The target is the ESX secretion-associated protein EspG from Lentzea, or possibly one domain of it. Its site consists mainly of arginine-rich strands and neighbouring loops, with a helix also contributing.

Target sequence: MRAVLSPAAYRSAWEKLELGAMPIVLYVEEPGEPEELAEHMQGNELDPWLAAAFKLIATPPLSIDLRLGYGSTSVRALATSNVLAVLTRDAMTIREIDDPIDALVGLLPDAPGELRAQFGAAVVDAGGRRQRAADVVDWSSNDGVTQEALKARIGSMVDTIRSIVEK

Starting minibinder, 74 residues: MSRSVSLRGLTEEQKEELVDYLSRRLSQQGYSVDRDDVRDFVERAVFDAEEEGNEEEIDLDSLVRAYKKWRKLD

Here is the predicted structure of the unmutated complex.
């Protein structure tokens, strides 16, 4: 399952679902016109899969987020265990995924030159409190960190946070 | 009267000072403040300033207003 919305339509869908504040990484300030949602509607309601995906993104038990910038490219993403949301200047793309770490690392360009990336991870503990850690990577493609090293680094961060929540 | 800062080149300590300032200002206005939300907001603002190469100082009252808009306060 996958959907593509304009950023403004994404904001409008979020408001229609009354989900409160957007995740900061996926924040879009201005809503769109109602007709921009028409292709995502079933009758008077948003497509059920899309509504469920946004609800999960609003309060995920586990999330990994990414801010990525290189050249004029700006990518913001949030992954849960089974859903990835990717926000660019042109689109919000939401799709099902198997592995959040693979999905997010897969957003990195093959040969980026200089880039700046920030990864964050969050888990909700038994008391409902959010435990978050973040890391910032300045990466040069010439001598940069491999995708496997990044996956391991993110995986270690997630394991640490889960350990805190489970104890 | 308002205070302004550049968001580029902030150390981790300086980012925490900004988090403290925003948290204090929001509390003084009567809002319940989740410090993790304020930190997330500051990290976003700092990252965006670095990504854009924006050296201009930003009005701290404008940051408070932007945070409130994001959190749907007021």
């Amino acid at each position: 399952m996958r959907a593509v919305l304009s950023p403004a339509a994404y904001r409008s869908a979020w408001e229609k679902l009354e989900l409160g504040a957007m995740p900061i990484v996926l924040y879009v300030e201005e809503p769109g016109e109602p007709e921009e949602l028409a292709e995502h509607m079933q009758g008077n309601e948003l497509d059920p899969w899309l509504a469920a995906a946004f609800k999960l993104i609003a309060t995920p038990p586990l999330s990994i987020d990414l801010r990525l910038g290189y050249g004029s490219t700006s990518v913001r993403a949030l992954a849960t265990s089974n859903v990835l949301a990717v926000l660019t200047r042109d689109a919000m793309t939401i799709r099902e995924i198997d592995d959040p770490i693979d999905a997010l690392v897969g957003l990195l360009p093959d040969a980026p030159g200089e880039l700046r990336a920030q990864f964050g991870a969050a888990v909700v503990d038994a008391g409902g409190r959010r435990q978050r850690a973040a890391d910032v990577v300045d990466w040069s493609s010439n001598d940069g960190v491999t995708q496997e090293a990044l996956k391991a680094r993110i995986g270690s961060m997630v394991d640490t946070i889960r350990s805190i929540v489970e104890k | 009267m308002s205070r302004s800062v550049s968001l580029r080149g902030l150390t981790e300590e300086q980012k925490e000072e900004l988090v403290d300032y925003l948290s204090r200002r929001l509390s003084q206005q009567g809002y319940s403040v989740d410090r993790d939300d304020v930190r997330d907001f500051v990290e976003r603002a700092v990252f965006d300033a670095e990504e854009e190469g924006n050296e201009e100082e930003i009005d701290l009252d404008s940051l408070v207003r932007a945070y409130k808009k994001w959190r749907k306060l007021d």

All structures here, and all gains, losses and ties in affinity, are computed rather than measured.

The binder starts with its second helix against the target's strands, presenting Asp40, Arg44, Phe47, Asp48 and Glu51. Binder residues Lys69, Trp70 and Arg71 on the third helix, and Lys72 just beyond it, meet a target loop. Each variant is built on the best design so far, called the reference, and compared with it. Replacements are always in the binder.

## Variant 1: positions 43 and 51

Introduced into the binder, Glu43 to Lys and Glu51 to Tyr leave predicted affinity about the same. Lys43 settles against target Gln118 and Ala134. Tyr51 gives up a salt bridge to target Arg76 but hydrogen-bonds to the backbone of target Tyr70, Gly71 and Thr73. Gains and losses may cancel, and the starting design remains the reference.

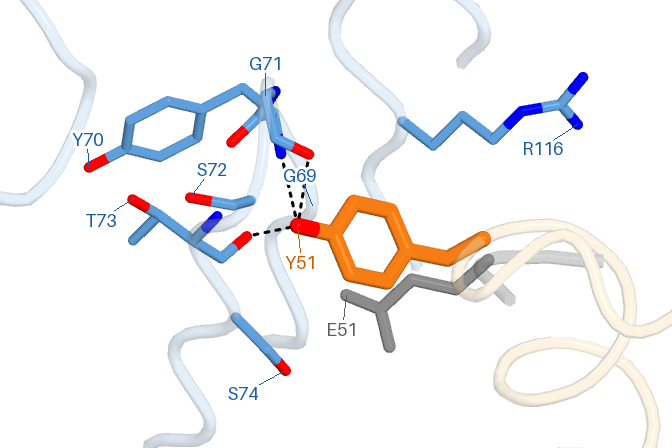
Glu51 to Tyr, with the old side chain gray, the new one orange, and target residues including Gly69, Tyr70 and Thr73 blue. Each close-up shows one of several predicted models, with close polar atoms joined by dashes; the text follows the consensus of the predictions, so the two can differ.

## Variant 2: positions 37, 71 and 72

As a result of Asp37 to Glu, Arg71 to Phe and Lys72 to Leu, predicted affinity falls sharply. In the reference, Asp37 has no steady contact, Arg71 rests on target Ala21, and Lys72 hydrogen-bonds to the backbone of target Gly20. The variant cannot be placed reliably, so its contacts offer no explanation.

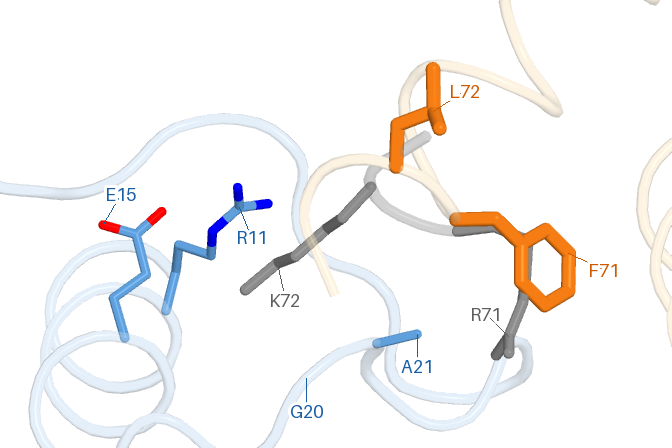
Lys72 to Leu and Arg71 to Phe, overlaid on the reference pose near target Glu15, Gly20 and Ala21.

## Variant 3: positions 40 and 47

The variant with Asp40 to Leu and Phe47 to Pro is predicted to be strongly affinity-lowering. It removes salt bridges to target Arg130 and Arg132, and a ring lying against target Arg67, Arg116, Ala117 and Gln118. No dependable binding arrangement emerges. Proline, lacking a backbone amide hydrogen, may also disrupt the second helix.

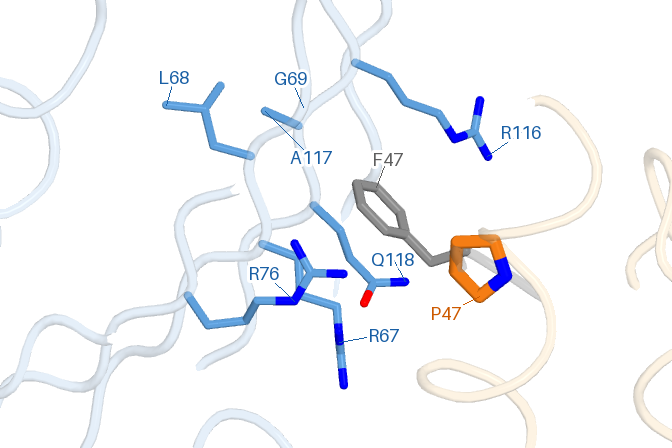
Phe47 to Pro, overlaid on the reference pose near target Arg67, Arg116 and Gln118.

## Variant 4: positions 40 and 47

Placed in the binder, Asp40 to Phe and Phe47 to Met severely compromise predicted affinity. Again the binder's placement is uncertain. Methionine suits helices, so the likelier cause here is the exchange of an arginine-pairing acid for a bulky group, the loss of the flat ring at 47, or both.

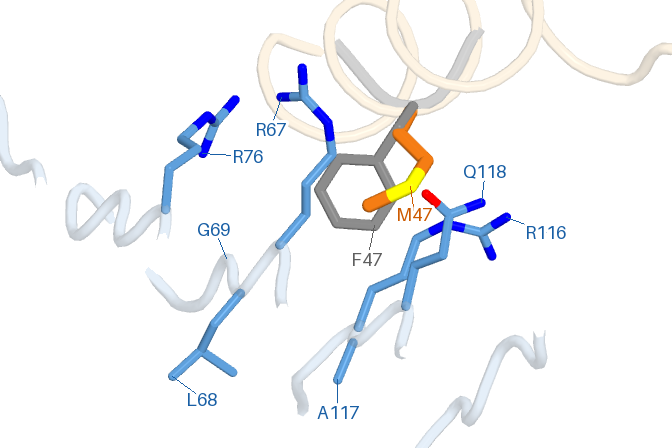
Phe47 to Met, overlaid on the reference pose near target Arg67, Ala117 and Gln118.

## Variant 5: positions 44 and 70

Following Arg44 to His and Trp70 to Phe, computed affinity decreases. His44 hydrogen-bonds to target Arg67, where Arg44 brought like charges together. Phe70 still lies against target Ile24 and Tyr27, but lacks the indole NH that bonds to the backbone of target Met22. That loss may outweigh any benefit at 44, although binder Glu51 also changes partners.

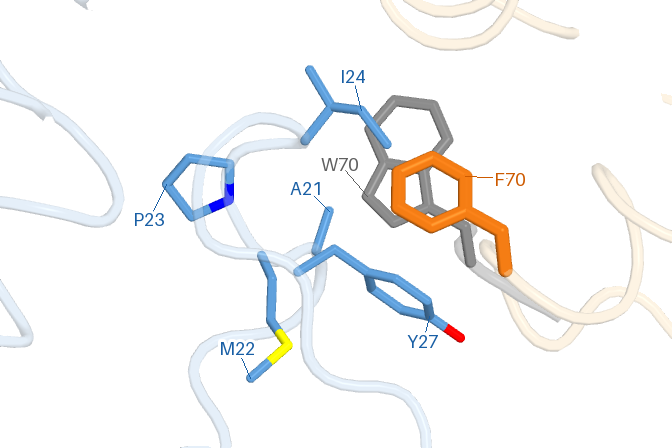
Trp70 to Phe beside target Met22, Ile24 and Tyr27.

## Variant 6: positions 3 and 44

The variant with Arg3 to Asp and Arg44 to His is modelled as affinity-enhancing and becomes the reference. Loop position 3 has no steady target contact before or after. His44 keeps the packing against target Ile24 and Arg67 and turns a likely repulsion from Arg67 into a hydrogen bond. This is a plausible source of the gain, though both replacements make the binder less positive, which may suit an arginine-rich site.

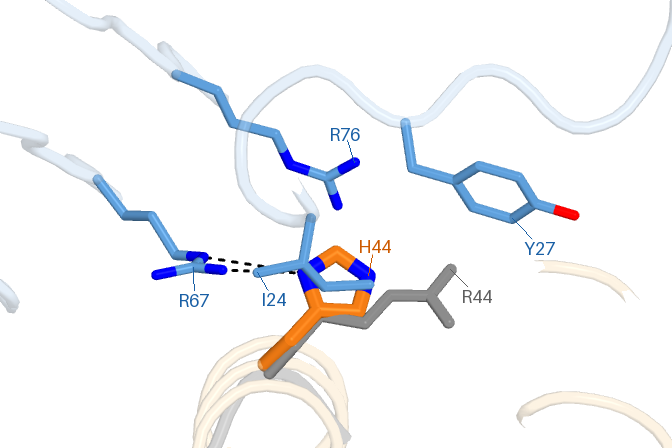
Arg44 to His beside target Ile24 and Arg67.

## Variant 7: positions 40, 44 and 70

Introduced together, Asp40 to Val, His44 to Trp and Trp70 to Met weaken predicted affinity. Each new side chain touches target Ile24, but the salt bridges to target Arg130 and Arg132 disappear, as do the original hydrogen bonds to target Arg67 and Met22. Nonpolar packing seems a poor substitute, even though binder Arg71 now bonds to the Met22 backbone.

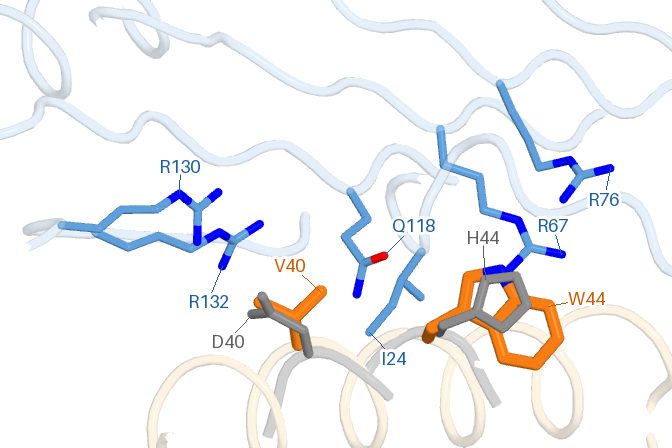
His44 to Trp and Asp40 to Val near target Ile24, Arg67 and Arg132.

## Variant 8: positions 51 and 70

As a result of Glu51 to Gln and Trp70 to Phe, expected affinity drops steeply. Gln51 trades a hydrogen bond with target Ser74 for bonds to the backbone of target Gly71 and Thr73. Phe70 again cannot bond to target Met22. The recurrence suggests that the indole matters, although the contacts do not explain why this drop is so large.

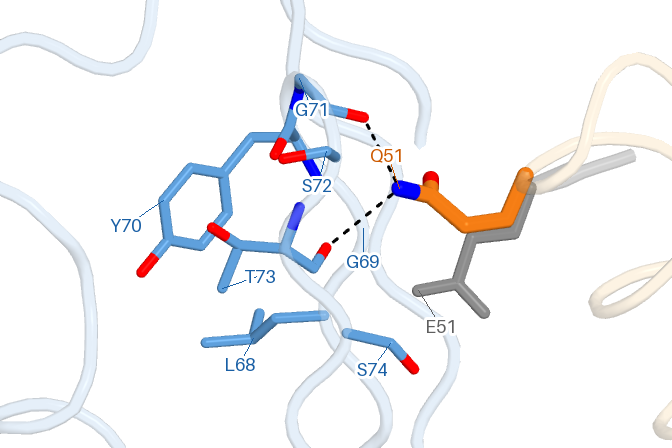
Glu51 to Gln near target Gly71, Thr73 and Ser74.

## Variant 9: positions 69 and 71

The pairing of Lys69 to Asn with Arg71 to Val is predicted to be affinity-lowering. Lys69 forms salt bridges with target Glu29 and Glu30, whereas the short, neutral Asn69 only grazes that loop. Val71 likewise hardly reaches target Ala21. Reach and positive charge probably help at this acidic edge of the site.

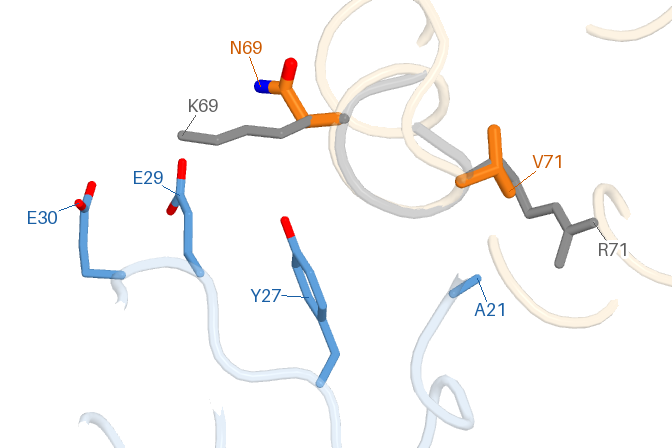
Lys69 to Asn and Arg71 to Val near target Ala21, Glu29 and Glu30.

## Variant 10: positions 40 and 44

Built into the reference, Asp40 to Tyr and His44 to Trp give a much weaker computed affinity. Both rings lean on target Ile24, and Trp44 also reaches target Val25. However, the salt bridges to target Arg130 and Arg132 and the hydrogen bond to target Arg67 are gone. These arginines appear to prefer compact polar partners to added bulk.

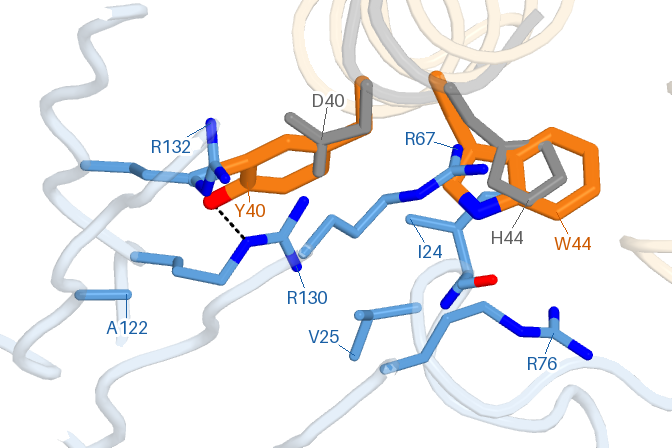
His44 to Trp and Asp40 to Tyr near target Ile24, Val25, Arg67 and Arg132.

## Variant 11: positions 40, 48 and 51

With Asp40 to Phe, Asp48 to Gly and Glu51 to Lys, predicted affinity decreases greatly. Phe40 loses the salt bridges to target Arg130 and Arg132, Gly48 the bridge to target Arg76, and Lys51 the hydrogen bond to target Ser74. Stripping acids and adding a lysine probably mismatches this positive surface, and glycine may loosen the helix.

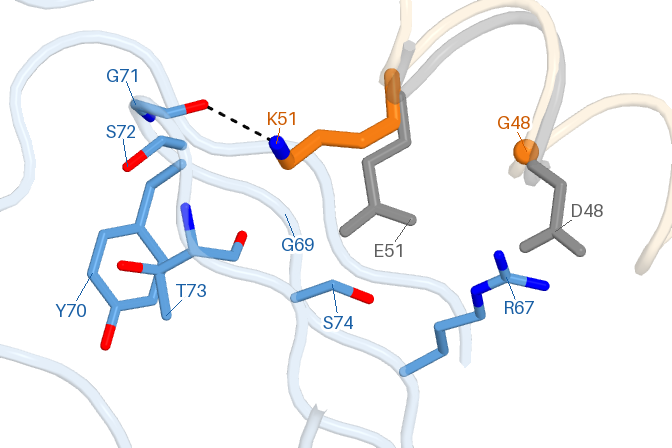
Glu51 to Lys and Asp48 to Gly near target Arg67, Gly69 and Ser74.

## Variant 12: positions 41, 48 and 51

The variant with Phe41 to Tyr, Asp48 to Leu and Glu51 to Met is modelled as affinity-preserving, and the reference stays. Tyr41 makes firmer contact with target Ile24. Leu48 loses the bridge to target Arg76, while Met51 stays against target Gly69 without bonding to Ser74. The acids at 48 and 51 thus seem dispensable, unless the new packing masks their loss.

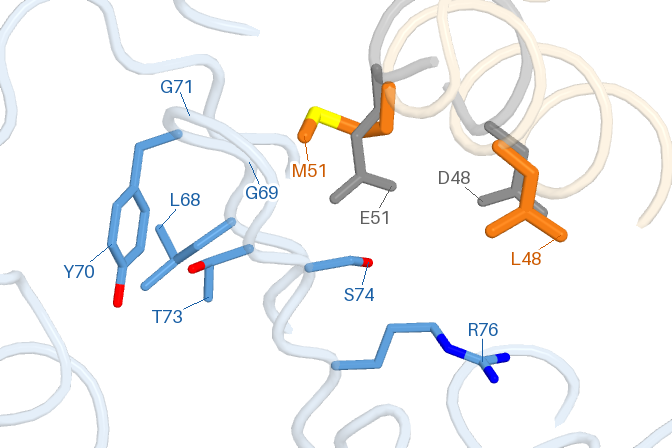
Glu51 to Met and Asp48 to Leu near target Gly69, Ser74 and Arg76.

## Variant 13: positions 47 and 51

Introduced into the binder, Phe47 to Leu and Glu51 to Gly greatly reduce predicted affinity. Leu47 still meets target Arg67 and Gln118 but no longer covers Leu68, Arg116 or Ala117. Gly51 loses hold of target Gly69 and Ser74. The smaller footprint on the strands is a likely cause, perhaps compounded by glycine's flexibility.

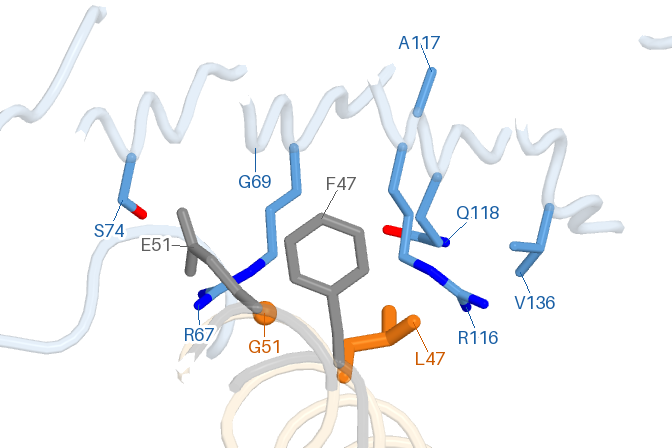
Phe47 to Leu and Glu51 to Gly near target Arg67, Ser74, Arg116 and Gln118.

## Variant 14: positions 47 and 59

As a result of Phe47 to Trp and Asp59 to Ser, computed affinity increases, and both are carried forward. Trp47 covers the same target residues as phenylalanine: Arg67, Leu68, Arg116, Ala117 and Gln118. Its broader ring may stack better against the arginines, even as binder His44 loses contact with Arg67. Loop position 59 has no steady contact either way, but an indirect contribution remains possible.

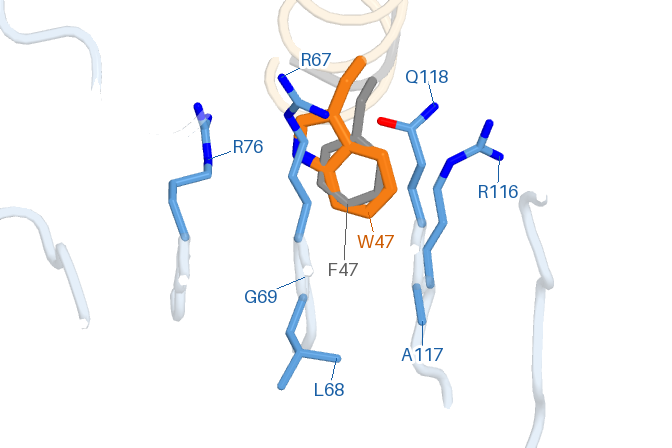
Phe47 to Trp beside target Arg67, Leu68, Arg116 and Gln118.

## Variant 15: positions 36, 40 and 43

The combination of Asp36 to Ala, Asp40 to Gln and Glu43 to Ala is predicted to be affinity-preserving and is not kept. Positions 40 and 43 lose their salt bridges, but Gln40 hydrogen-bonds to target Arg132, Ala36 rests against it, and binder Asp37 pairs with target Arg130. A neutral polar residue can apparently serve at 40, at least with an acid nearby.

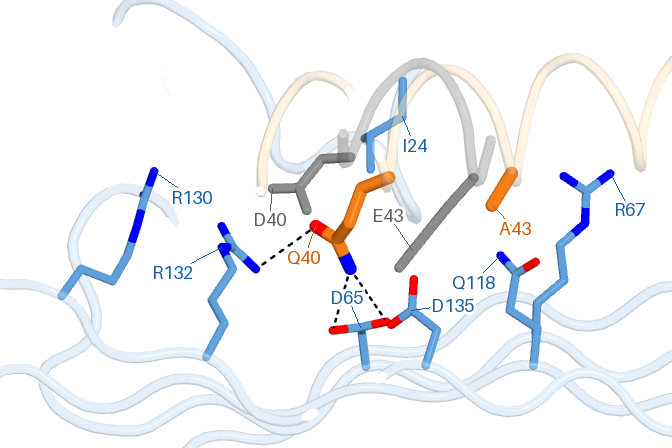
Asp40 to Gln and Glu43 to Ala near target Gln118, Arg130 and Arg132.

## Variant 16: positions 8, 28 and 43

Added to the binder, Arg8 to Tyr, Gln28 to Glu and Glu43 to Tyr improve predicted affinity, giving a new reference. Tyr43 leaves the glutamate's partners, target Gln118 and Arg132, to lie on nonpolar Val136. Binder His44 regains its bond to target Arg67, while bridges to target Arg76 and Arg130 lapse. The new packing may explain the gain, although positions 8 and 28, without steady contacts, could act through charge or folding.

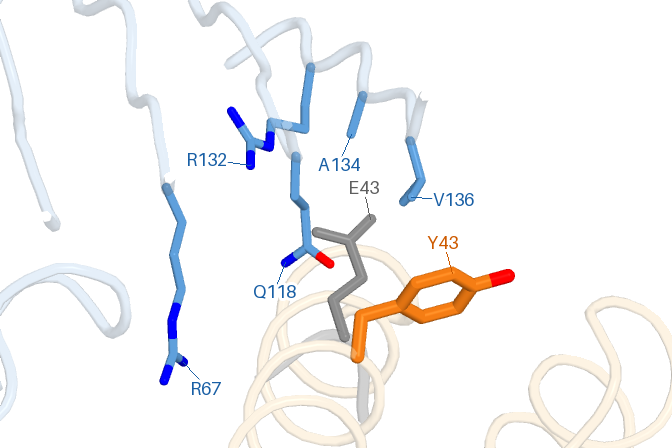
Glu43 to Tyr near target Gln118, Arg132 and Val136.

## Variant 17: positions 36 and 72

After Asp36 to Asn and Lys72 to Gly, expected affinity holds, and the reference is unchanged. Asn36 touches target Arg132 as the aspartate does. Gly72 loses a salt bridge to target Glu15 and a hydrogen bond to the target's Gly20 backbone, but also removes a positive charge near target Arg11. These effects may offset each other.

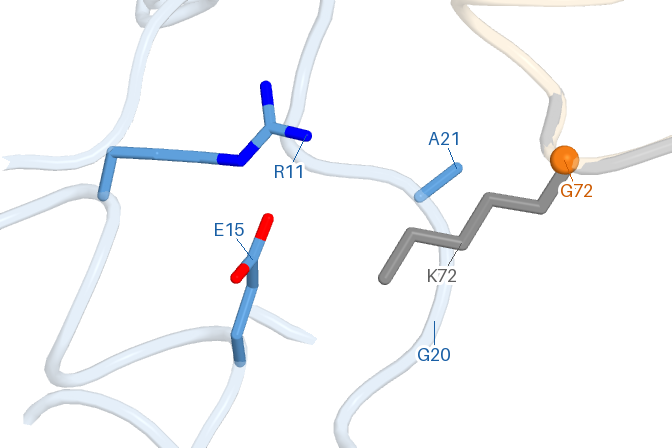
Lys72 to Gly near target Arg11, Glu15 and Gly20.

## Variant 18: positions 41, 51 and 72

The variant with Phe41 to Ile, Glu51 to Ala and Lys72 to Arg is computed to be affinity-lowering. Position 41 still only brushes target Ile24. Ala51 loses polar links to target Arg67 and Ser74, and Arg72 keeps the bridge to target Glu15 but not the bond to Gly20. Similar losses are tolerated in variants 12 and 17, so the accompanying thinning of binder His44's contacts may matter more.

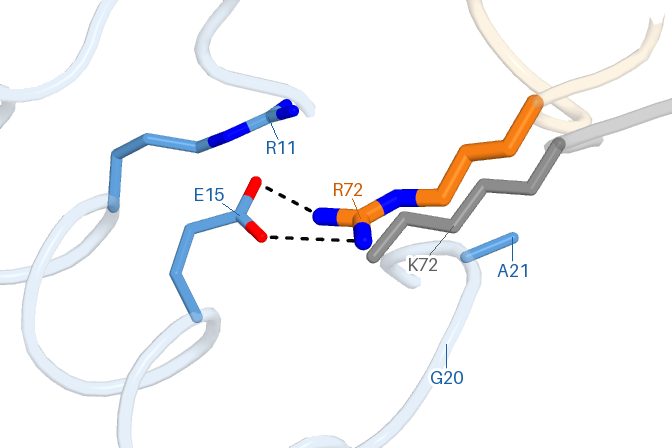
Lys72 to Arg near target Arg11, Glu15 and Gly20.

## The resulting design

The best design is variant 16, predicted to bind far better than the start. It carries Arg3 to Asp, Arg8 to Tyr, Gln28 to Glu, Glu43 to Tyr, Arg44 to His, Phe47 to Trp and Asp59 to Ser.

Final sequence: MSDSVSLYGLTEEQKEELVDYLSRRLSEQGYSVDRDDVRDFVYHAVWDAEEEGNEEEISLDSLVRAYKKWRKLD

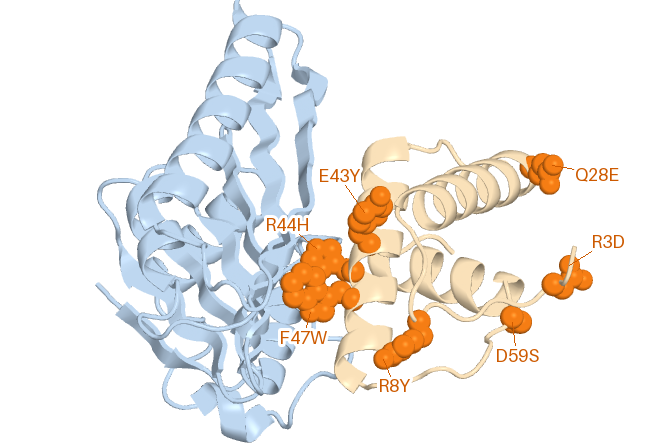
The final complex, with the target pale blue, the binder pale orange and side chains that differ from the start as orange spheres.

Because the replacements come in groups, preferences at single positions are inferences. On the binder's second helix, the predictions favor a broad aromatic at 47, preferably tryptophan, against target Arg67 and Arg116. They favor histidine at 44 to hydrogen-bond with target Arg67, aspartate or perhaps glutamine at 40 to engage target Arg132, and tyrosine at 43 over target Val136. On the third helix, they favor tryptophan at 70, which combines packing on target Ile24 and Tyr27 with a bond to the Met22 backbone, flanked by the long, basic Lys69 and Arg71.

Binder positions 36, 48, 51 and 72 accept some changes. The predictions argue against hydrophobic residues at 40, tryptophan at 44, nonaromatic residues at 47, loss of the indole at 70, and trading several acids for positive charge opposite the target's arginines.